Client: The target is a winged helix-turn-helix transcriptional regulator from Nonomuraea, possibly one domain of it. Target sequence: MDIDPDGIRAPYLQLADTLRARIETGEFPPGRKVPSQTQLEEESGLSRNTVKKALDVLKSEGLLITAPGRGLFVTGPDNTSPT
The binder is an antibody Fv with a heavy and a light chain. Starting sequence: VH: QVQLVQSGAEVKKPGSSVKVSCKASGGTFGRFAFGWVRQAPGQGLEWVGSVSRYDGKANYARKFQGRVTITADKSSNIAYMELTSLRFEDTAVYYCARLRLLIDDDDTVIIIAYMNVWGQGTTVTVSS VL: QSALTQPPSASGSPGQSVTISCTGTYNNIGDDNFVSWYQQHAGKVPKLMIFEDSVRQSGVPDRFSGSKSGNTASLTVSGLQAEDEADYYCSSYDDSLNTFVFGGGTKLTVL

Structure prediction before any mutation:
């Protein structure tokens, strides 16, 4: 995972960008589990608080949601169109 | 953008029943569930219950158990809430809302009530 | 009787901060229970503002913030504006009742 801690874009936004791209490319199917916060800390080398900030960005964008006791999930895109 | 469109206002007598519909249309659809919330005049929000569109399982708040039936058409994007043995205190606006539906690795279905999409509301008036 | 307790009213002047509390039990506001906050203007449908205790829904100004400590959740509205005048409801899943519950609501008045 390519996070530049000295770059202009804050590390938590860089992580959010990376995860958004992974979701958009279909690596994580809608409604399915994604890597845990702990796994993302290990993959990125970022602190727990920085990873949480990145996840909160994606949650506010409607891309992620936490199910208590179950973990972190891609919020299903609203794109299974009946039209 | 997902939209929820509810059936029109109802005027009912005590002891009768009402059935309110909620149709999801427009935008994109994923797996989801329908939630029902009511609000009596001048009162707060009150949870009624939910139904999963995929397995048809419903959950009801204890207050409504035995009087409410919430269903979803297995082949459509329409849910129904039927409330029986109507009383004057059942006079309220009844809202449907989209709930998120998630599937865990063990195929457990999880419903999350972060209601960011709401129907316009259906006014049900119970009067003599 | 609401399972979650909110003050019935709160008020502030433009530019001030107001905090609305939501108190429950370990069964509905605890480490494993998430709190959501809804805003409702008179005659309008409710609007989701905060979920997962502190995450702002898309399009919600950053002057709205949520927090949770022990069995109490809080919604803070900073830089209060006239359009913030509305009813505010907290919500969570109650593990004992096996259902979602709402607070009784707080009418926020902007003086």
């Amino acid at each position: 995972m390519d996070i530049d801690p000295d770059g202009i874009r804050a590390p938590y936004l860089q992580l959010a960008d990376t995860l958004r791209a992974r979701i958009e490319t279909g690596e994580f199917p809608p409604g399915r589990k994604v890597p845990s916060q702990t796994q993302l800390e290990e993959e990125s080398g970022l602190s727990r608080n920085t990873v949480k900030k990145a996840l909160d960005v994606l949650k506010s964008e409607g891309l992620l949601i936490t199910a208590p006791g179950r973990g972190l999930f891609v919020t299903g895109p609203d794109n299974t169109s009946p039209t | 953008q997902v939209q929820l469109v509810q059936s029109g206002a109802e005027v009912k007598k005590p002891g009768s029943s009402v059935k309110v519909s909620c149709k999801a249309s427009g935008g994109t659809f994923g797996r989801f569930a329908f939630g029902w919330v009511r609000q009596a005049p001048g009162q707060g929000l009150e949870w009624v219950g939910s139904v999963s569109r995929y397995d048809g399982k419903a959950n009801y708040a204890r207050k409504f158990q035995g009087r409410v039936t919430i269903t979803a058409d297995k082949s459509s994007n329409i849910a129904y809430m039927e409330l029986t043995s109507l009383r004057f205190e059942d006079t309220a606006v009844y809202y449907c809302a989209r709930l998120r539906l998630l599937i865990d690795d063990d195929d457990t279905v999880i419903i999350i009530a972060y209601m960011n999409v709401w129907g316009q509301g259906t006014t049900v008036t119970v009067s003599s | 009787q609401s399972a979650l307790t909110q003050p019935p009213s709160a008020s502030g002047s433009p530019g001030q901060s107001v905090t609305i509390s939501c108190t429950g039990t370990y069964n509905n506001i605890g480490d494993d229970n998430f709190v959501s906050w809804y805003q409702q203007h008179a005659g309008k449908v409710p609007k989701l503002m905060i979920f997962e205790d502190s995450v702002r829904q898309s399009g919600v100004p950053d002057r709205f913030s949520g927090s949770k400590s022990g069995n109490t959740a809080s919604l803070t509205v900073s830089g209060l504006q006239a359009e913030d005048e509305a009813d505010y409801y907290c919500s969570s899943y109650d593990d004992s009742l096996n259902t979602f519950v709402f607070g009784g609501g707080t009418k926020l008045t902007v003086l």

Consultant: The structures are computed rather than measured, and so is every verdict on binding, so read each one as a prediction.

Client: Numbering runs sequentially along each chain. Step 1 is heavy F29L + heavy T108P. Would this variant be a stronger or a weaker candidate for binding the target?

Consultant: Weaker, the predictions say. In the parent sequence, heavy Phe29 in CDR-H1 shares a backbone-to-backbone hydrogen bond with target Asp78 and packs against target Thr80, Ser81 and Pro82. Heavy Thr108 in CDR-H3 hydrogen-bonds to target Arg70 and packs on it. The variant's own pose is too uncertain to read. Leucine lacks the aromatic ring and proline the hydroxyl, which may matter, but the two mutations can't be separated. The parent sequence stays.

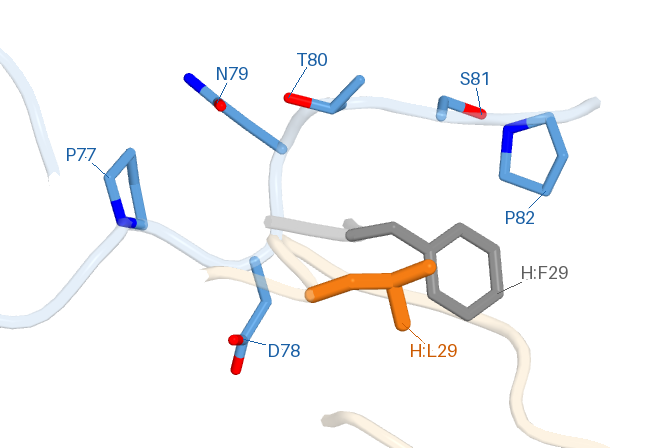
Heavy F29L laid onto the earlier design's pose, old side chain gray, new one orange, with target Pro77 to Pro82 in blue. The close-ups each come from a single predicted structure, whose polar contacts are dashed; some don't hold up in repeat predictions, and the text doesn't count them.

Client: Step 2 is heavy I103V + heavy I112V + light V55I. I need a binder at least as good as the parent sequence. Does this clear the bar?

Consultant: No, it is predicted to fall short. In CDR-H3, heavy Ile103 packs on target Arg32, and heavy Ile112 on target Ile65 and Ala67. Light Val55, in CDR-L2, packs on target Lys59 and Ser60. All three replacements stay aliphatic and differ only a little in size, and the new contacts can't be modelled reliably, so the result has no clear explanation. Nothing is carried forward.

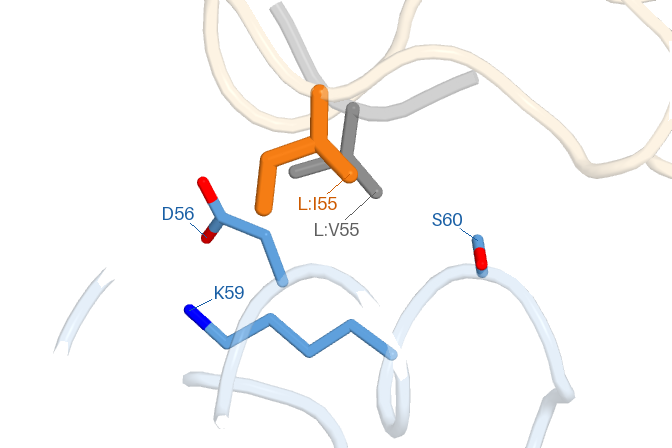
Light V55I beside target Asp56, Lys59 and Ser60.

Client: Step 3 is heavy R100S + heavy I103L + light S54A. How does it change binding?

Consultant: It erodes it badly, by prediction. Heavy Arg100 in CDR-H3 does a lot in the parent sequence: it packs on target Ile65 and Thr75, hydrogen-bonds to the backbone of Gly76 and forms a salt bridge with Asp78. Heavy Ile103 packs on target Arg32, while light Ser54 in CDR-L2 only grazes target Lys52. No trustworthy pose shows what replaces these contacts. Serine is small and uncharged, so it probably can't supply either the packing or the salt bridge. The parent sequence is unchanged.

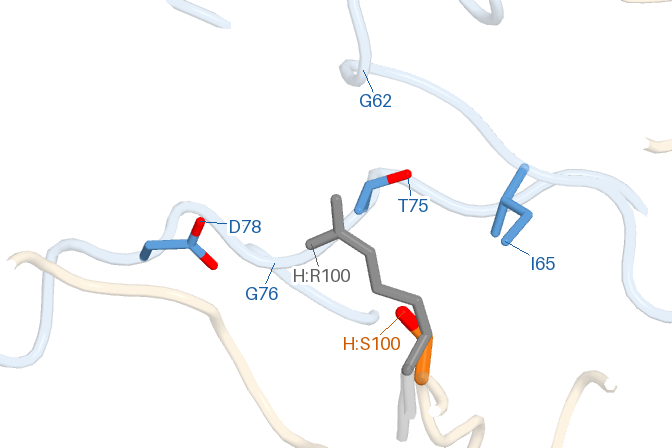
Heavy R100S laid onto the earlier design's pose, near target Ile65, Thr75, Gly76 and Asp78.

Client: Step 4 is heavy L102N + heavy D107S + light F34T. Is binding preserved?

Consultant: No, it's predicted to be greatly reduced. Heavy Leu102 in CDR-H3 packs on target Ile65 and Phe73, and light Phe34 in CDR-L1 packs on target Thr66 and Pro68. Heavy Asp107 makes only slight contact with target Arg32. The variant's contacts remain unresolved. A likely factor is that two nonpolar side chains give way to smaller, more polar ones, though either could dominate. The parent sequence holds.

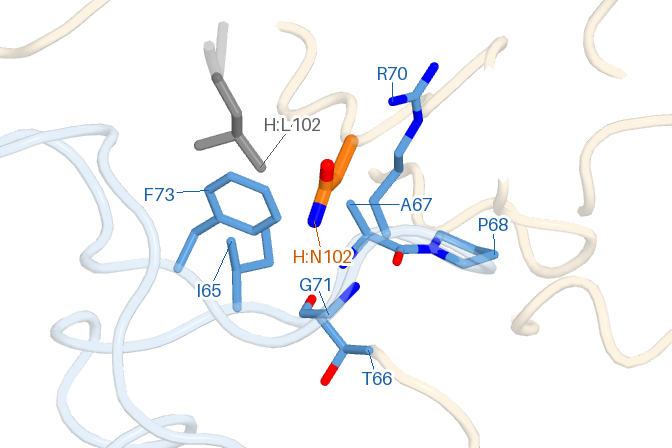
Heavy L102N laid onto the earlier design's pose, with target Ile65, Ala67, Arg70 and Phe73 nearby.

Client: Step 5 is heavy G30N + light E52K + light V55E. How would binding shift?

Consultant: It would likely weaken by a wide margin. Light Glu52 in CDR-L2 forms a salt bridge with target Lys59, packs on Lys59 and Thr66, and hydrogen-bonds to Thr66, including its backbone. Light Val55 packs on target Lys59 and Ser60; heavy Gly30 in CDR-H1 has no steady contact. The model can't place the new side chains dependably. Lysine at light 52 would put positive charge near positive Lys59, a plausible cause of trouble. None of the three is kept.

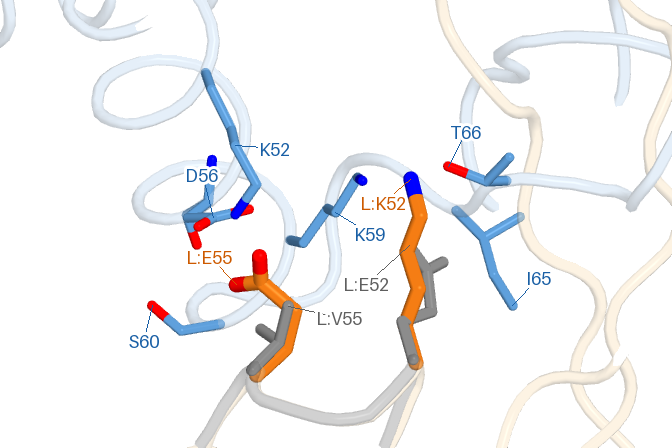
Light E52K and V55E laid onto the earlier design's pose, near target Lys59, Ser60 and Thr66.

Client: Step 6 is heavy G27S + heavy F29H + light D32W. Would that be an upgrade?

Consultant: No, a severe downgrade is predicted. Heavy Phe29 is again the main contact lost from view, with its backbone bond to target Asp78 and its packing on Thr80, Ser81 and Pro82. Heavy Gly27 lies close to target Asp78, and light Asp32 close to target Pro68, each with minimal contact. The new arrangement is unclear. Histidine is more polar than phenylalanine and may pack less well, but the other changes could contribute. The parent sequence remains.

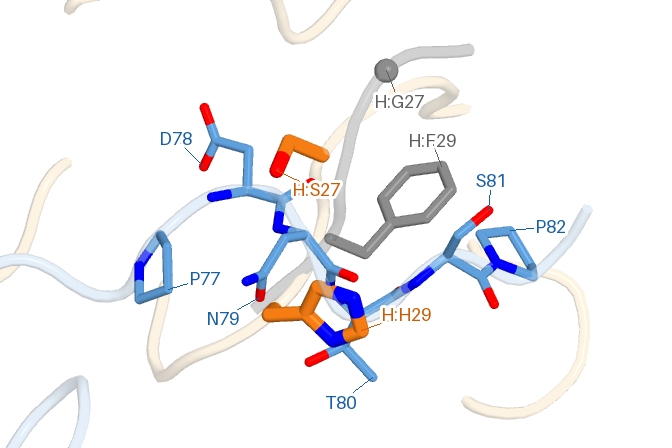
Heavy F29H and G27S laid onto the earlier design's pose, near target Asp78, Thr80, Ser81 and Pro82.

Client: Step 7 is heavy I103V + light E52K + light S58T. Stronger or weaker?

Consultant: Much weaker, as modelled. Light Glu52 again gives up its salt bridge with target Lys59 for a lysine, so charge repulsion is again a reasonable suspicion. Heavy Ile103 packs on target Arg32, and light Ser58 in CDR-L2 shares a backbone-to-backbone hydrogen bond with target Ser60. What becomes of those contacts can't be told. The parent sequence still stands.

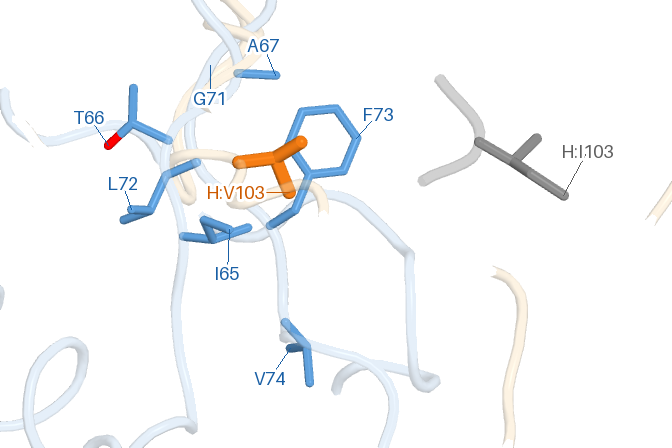
Heavy I103V laid onto the earlier design's pose, with target Ile65, Ala67 and Phe73 among the residues drawn.

Client: Step 8 is heavy R100W + heavy L102V + heavy I103V. Does it at least match the parent sequence?

Consultant: Yes, and it is predicted to surpass it. Heavy Trp100 keeps the packing on target Ile65 and Thr75 but loses arginine's salt bridge with Asp78 and its hydrogen bond to Gly76. Heavy Val102 still packs on target Phe73, no longer on Ile65. Heavy Val103 trades packing on target Arg32 for a backbone-to-backbone hydrogen bond with Gly31. Tryptophan's large aromatic surface may compensate for the lost charge, but the gain belongs to the trio. All three mutations enter the parent sequence.

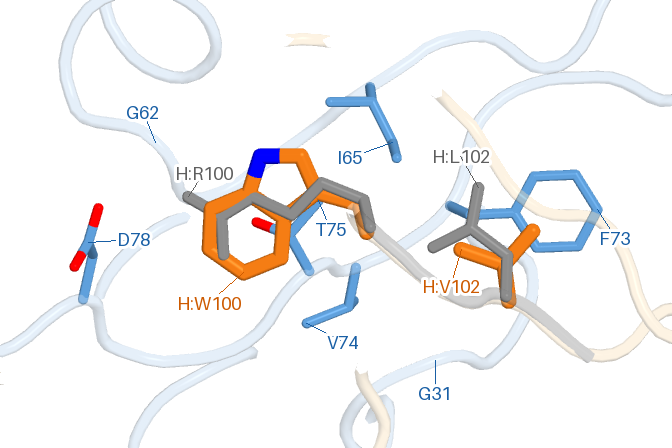
Heavy R100W and L102V beside target Ile65, Phe73, Thr75 and Asp78.

Client: Step 9 is heavy G27N + heavy D104N + heavy V117A. What does it do to binding?

Consultant: It weakens it, according to the model. Heavy Asp104 in CDR-H3 forms salt bridges with target Lys33 and Arg70, and packs on Arg70 and Phe73. Heavy Gly27 barely reaches target Asn79, and heavy Val117 has no steady contact. The variant's pose isn't dependable. Asparagine carries no charge, so losing the salt bridges is the likeliest reason. The parent sequence is kept.

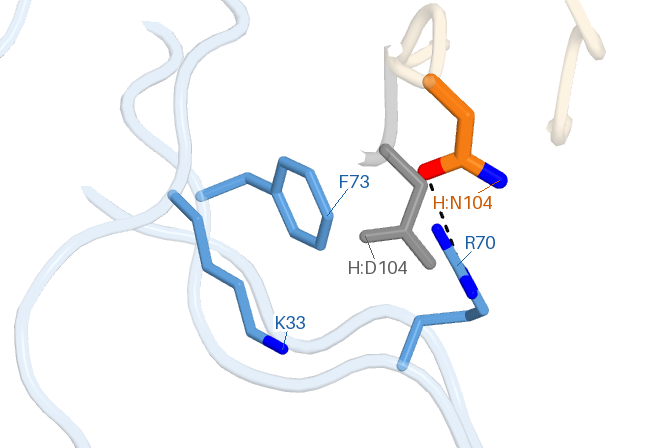
Heavy D104N beside target Lys33, Arg70 and Phe73.

Client: Step 10 is heavy G26W + heavy V102P + heavy D107W. Is binding preserved?

Consultant: No, a large loss is predicted. Only heavy Val102 has a firm contact beforehand, packing on target Phe73; heavy Gly26 in CDR-H1 and heavy Asp107 in CDR-H3 have none. No new contacts can be assigned. Proline restricts the backbone and may disturb CDR-H3, but two added tryptophans make that hard to judge. All three are dropped.

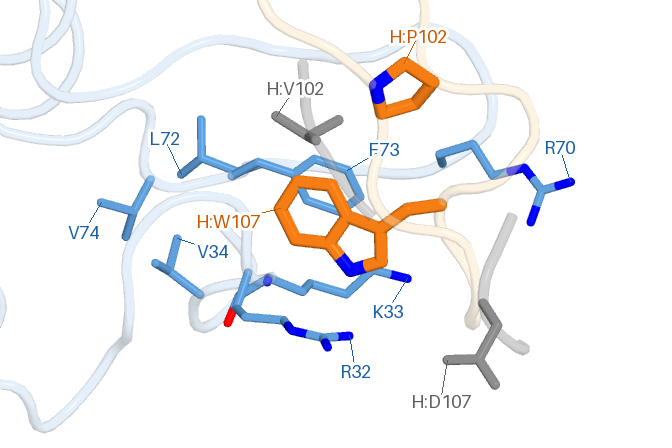
Heavy V102P and D107W laid onto the earlier design's pose, near target Arg32, Arg70 and Phe73.

Client: Step 11 is heavy R31Y + heavy I112P + light E52M. How would binding shift?

Consultant: It would probably weaken sharply. Heavy Arg31 in CDR-H1 sits near target Arg32, a like-charge pairing that tyrosine would remove, yet the whole variant still does poorly. Heavy Ile112 packs on target Ile65 and Ala67, and light Glu52 holds target Lys59 and Thr66. The replacements' contacts are uncertain. Methionine can't form glutamate's salt bridge with Lys59, a likely contributor. The parent sequence doesn't change.

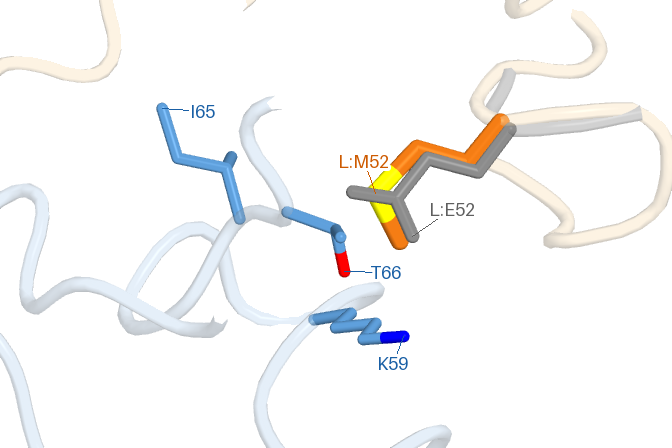
Light E52M laid onto the earlier design's pose, near target Lys59, Ile65 and Thr66.

Client: Step 12 is heavy I112M + light S58I. An upgrade?

Consultant: No, a predicted downgrade. Heavy Met112 still packs on target Ile65 and Ala67, as isoleucine does. Light Ile58 loses the backbone-to-backbone hydrogen bond with target Ser60 and merely grazes it, and light Val55 stops packing on Ser60. The weakened contact around Ser60 is the visible clue, though methionine's part can't be excluded. Neither mutation is retained.

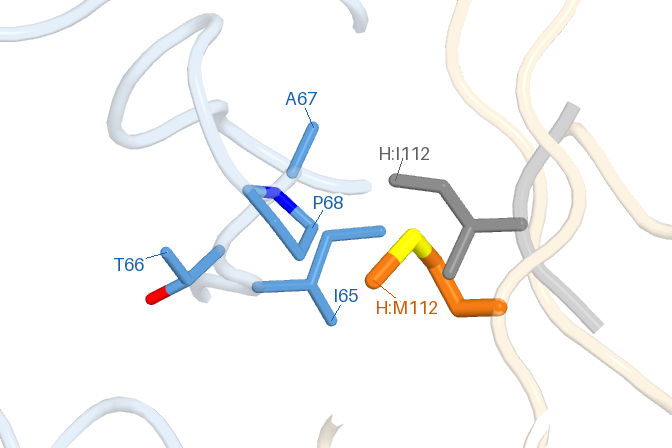
Heavy I112M beside target Ile65 and Ala67.

Client: Step 13 is heavy D106G + light D32S. Stronger or weaker?

Consultant: Far weaker, by prediction. Heavy Asp106 in CDR-H3 forms a salt bridge with target Arg70, while light Asp32 in CDR-L1 scarcely meets target Pro68. The altered interface can't be resolved. Glycine has no side chain to pair with Arg70, which probably hurts. The parent sequence stands.

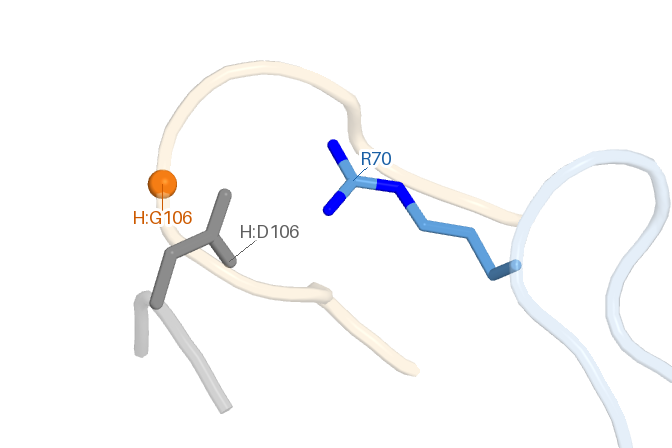
Heavy D106G laid onto the earlier design's pose, beside target Arg70.

Client: Step 14 is heavy L101E + heavy I112V + light S58R. Does it clear the bar?

Consultant: Yes, and it is expected to exceed it by a large margin. Heavy Glu101, like leucine, only brushes target Gly31. Heavy Val112 keeps its packing on target Ile65 and Ala67, and light Arg58 keeps its backbone-to-backbone hydrogen bond with Ser60. Light Arg56 gains a backbone hydrogen bond to Ser60, while heavy Ile110 stops packing on Ala67. These modest changes don't account for so large a gain. All three mutations are carried forward.

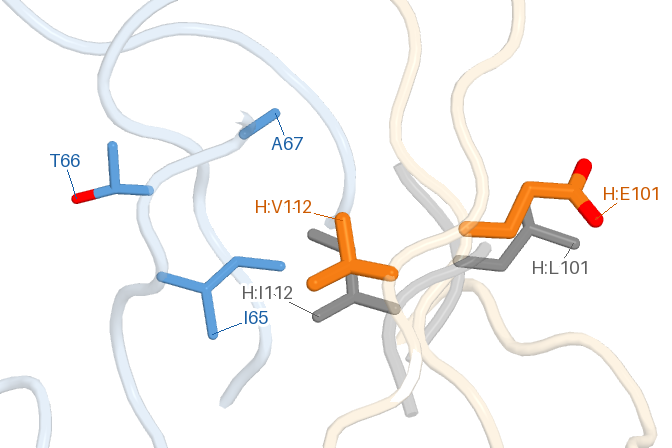
Heavy I112V and L101E beside target Ile65, Thr66 and Ala67.

Client: Step 15 is heavy F29Y + heavy D106V + light F51V. What happens to binding?

Consultant: It declines, the predictions suggest. Heavy Phe29 now packs on target Asp78; tyrosine only skims Pro77 and Asp78. Valine at heavy 106 loses the salt bridge with target Arg70, and light Val51, in the framework, loses phenylalanine's packing on Lys59. Heavy Asp104 also loses its salt bridge with Lys33 and its packing on Arg70, and heavy Thr108 its packing on Arg70. Losing negative charge at 106 may contribute, but the three mutations came together. The parent sequence remains.

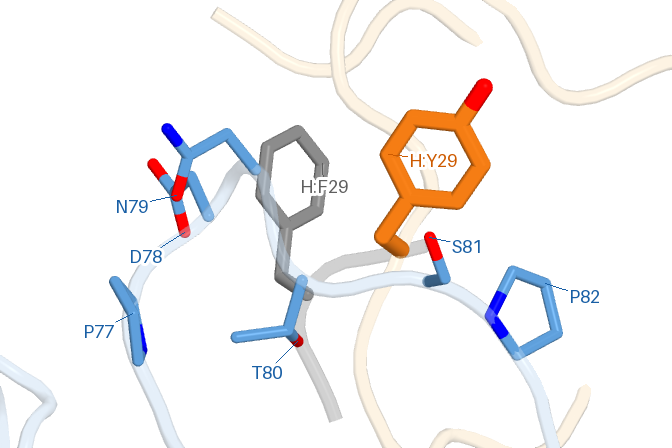
Heavy F29Y beside target Pro77 and Asp78.

Client: Step 16 is heavy Y114T + light S54D. Is binding preserved?

Consultant: Preserved and improved, by prediction. Heavy Thr114 in CDR-H3 keeps tyrosine's packing on target Ile65. Light Asp54 turns a faint touch on target Lys52 into a salt bridge, despite sitting near like-charged Asp56. Heavy Ile110 packs on target Ala67 again. The new charge pairing plausibly helps, though the shares can't be divided. Both mutations join the parent sequence.

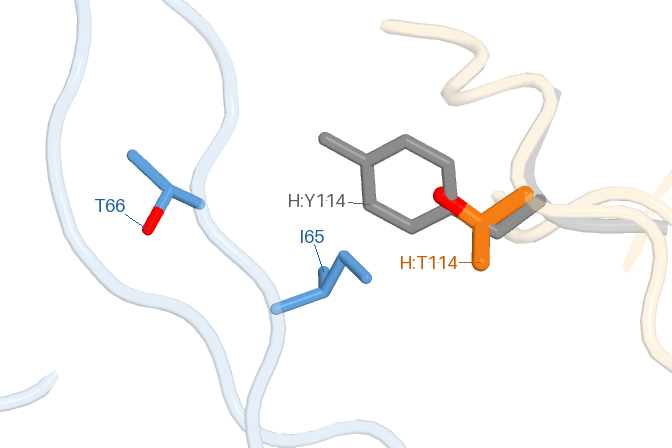
Heavy Y114T beside target Ile65 and Thr66.

Client: Step 17 is heavy R53M + heavy A113G + light Q57P. How would binding shift?

Consultant: It would probably not shift. Heavy 53 in CDR-H2 and heavy 113 in CDR-H3 have no steady target contact before or after, and light 57 in CDR-L2 just touches target Ser60 either way. With so little at stake in contacts, a neutral result is unsurprising. The parent sequence is kept.

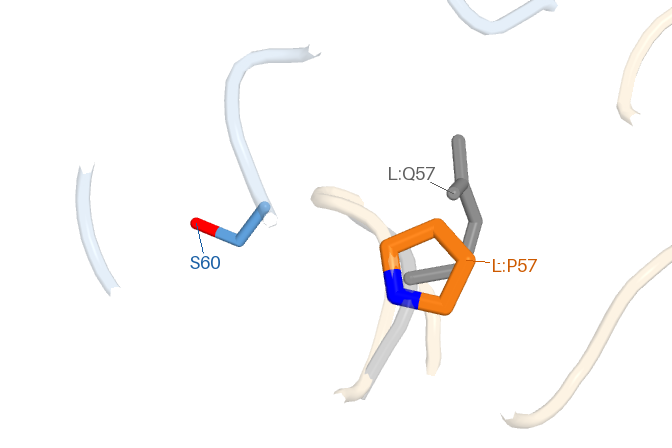
Light Q57P beside target Ser60.

Client: Which sequence is the overall best?

Consultant: The one from step 16, predicted to be far better than the start. It carries heavy R100W + L101E + L102V + I103V + I112V + Y114T and light S54D + S58R. Final sequence: VH: QVQLVQSGAEVKKPGSSVKVSCKASGGTFGRFAFGWVRQAPGQGLEWVGSVSRYDGKANYARKFQGRVTITADKSSNIAYMELTSLRFEDTAVYYCARLWEVVDDDDTVIIVATMNVWGQGTTVTVSS VL: QSALTQPPSASGSPGQSVTISCTGTYNNIGDDNFVSWYQQHAGKVPKLMIFEDDVRQRGVPDRFSGSKSGNTASLTVSGLQAEDEADYYCSSYDDSLNTFVFGGGTKLTVL

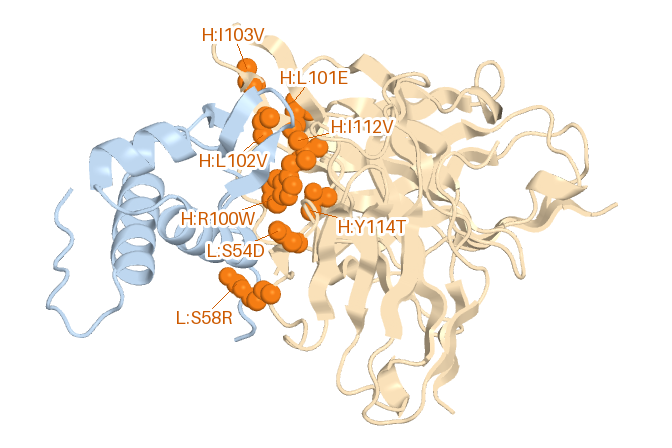
The whole final complex, target pale blue and binder pale orange, with side chains that differ from the start as orange spheres.

Client: What does this target want from a binder?

Consultant: The predictions favor negative charge facing its basic residues: heavy Asp104 and Asp106 toward Lys33 and Arg70, light Glu52 toward Lys59, and light Asp54 toward Lys52. Avoid neutral replacements at the first three, and lysine at light 52.

They also favor nonpolar side chains in CDR-H3: tryptophan at heavy 100 over Ile65 and Thr75, and valine at 102 and 112 near Phe73, Ile65 and Ala67. Proline at either valine position appears only in poor variants. Keep phenylalanine at heavy 29, where leucine, histidine and tyrosine all accompany losses, and at light 34 and 51. Arginine suits light 58, where the final model has it hydrogen-bonding to Ser60 and Glu61 and packing on Glu61; threonine and isoleucine there accompany losses.

Every step combines mutations, so these are leanings, not isolated effects. Valine at heavy 103 and 112 appears in both weaker and stronger variants, so context matters.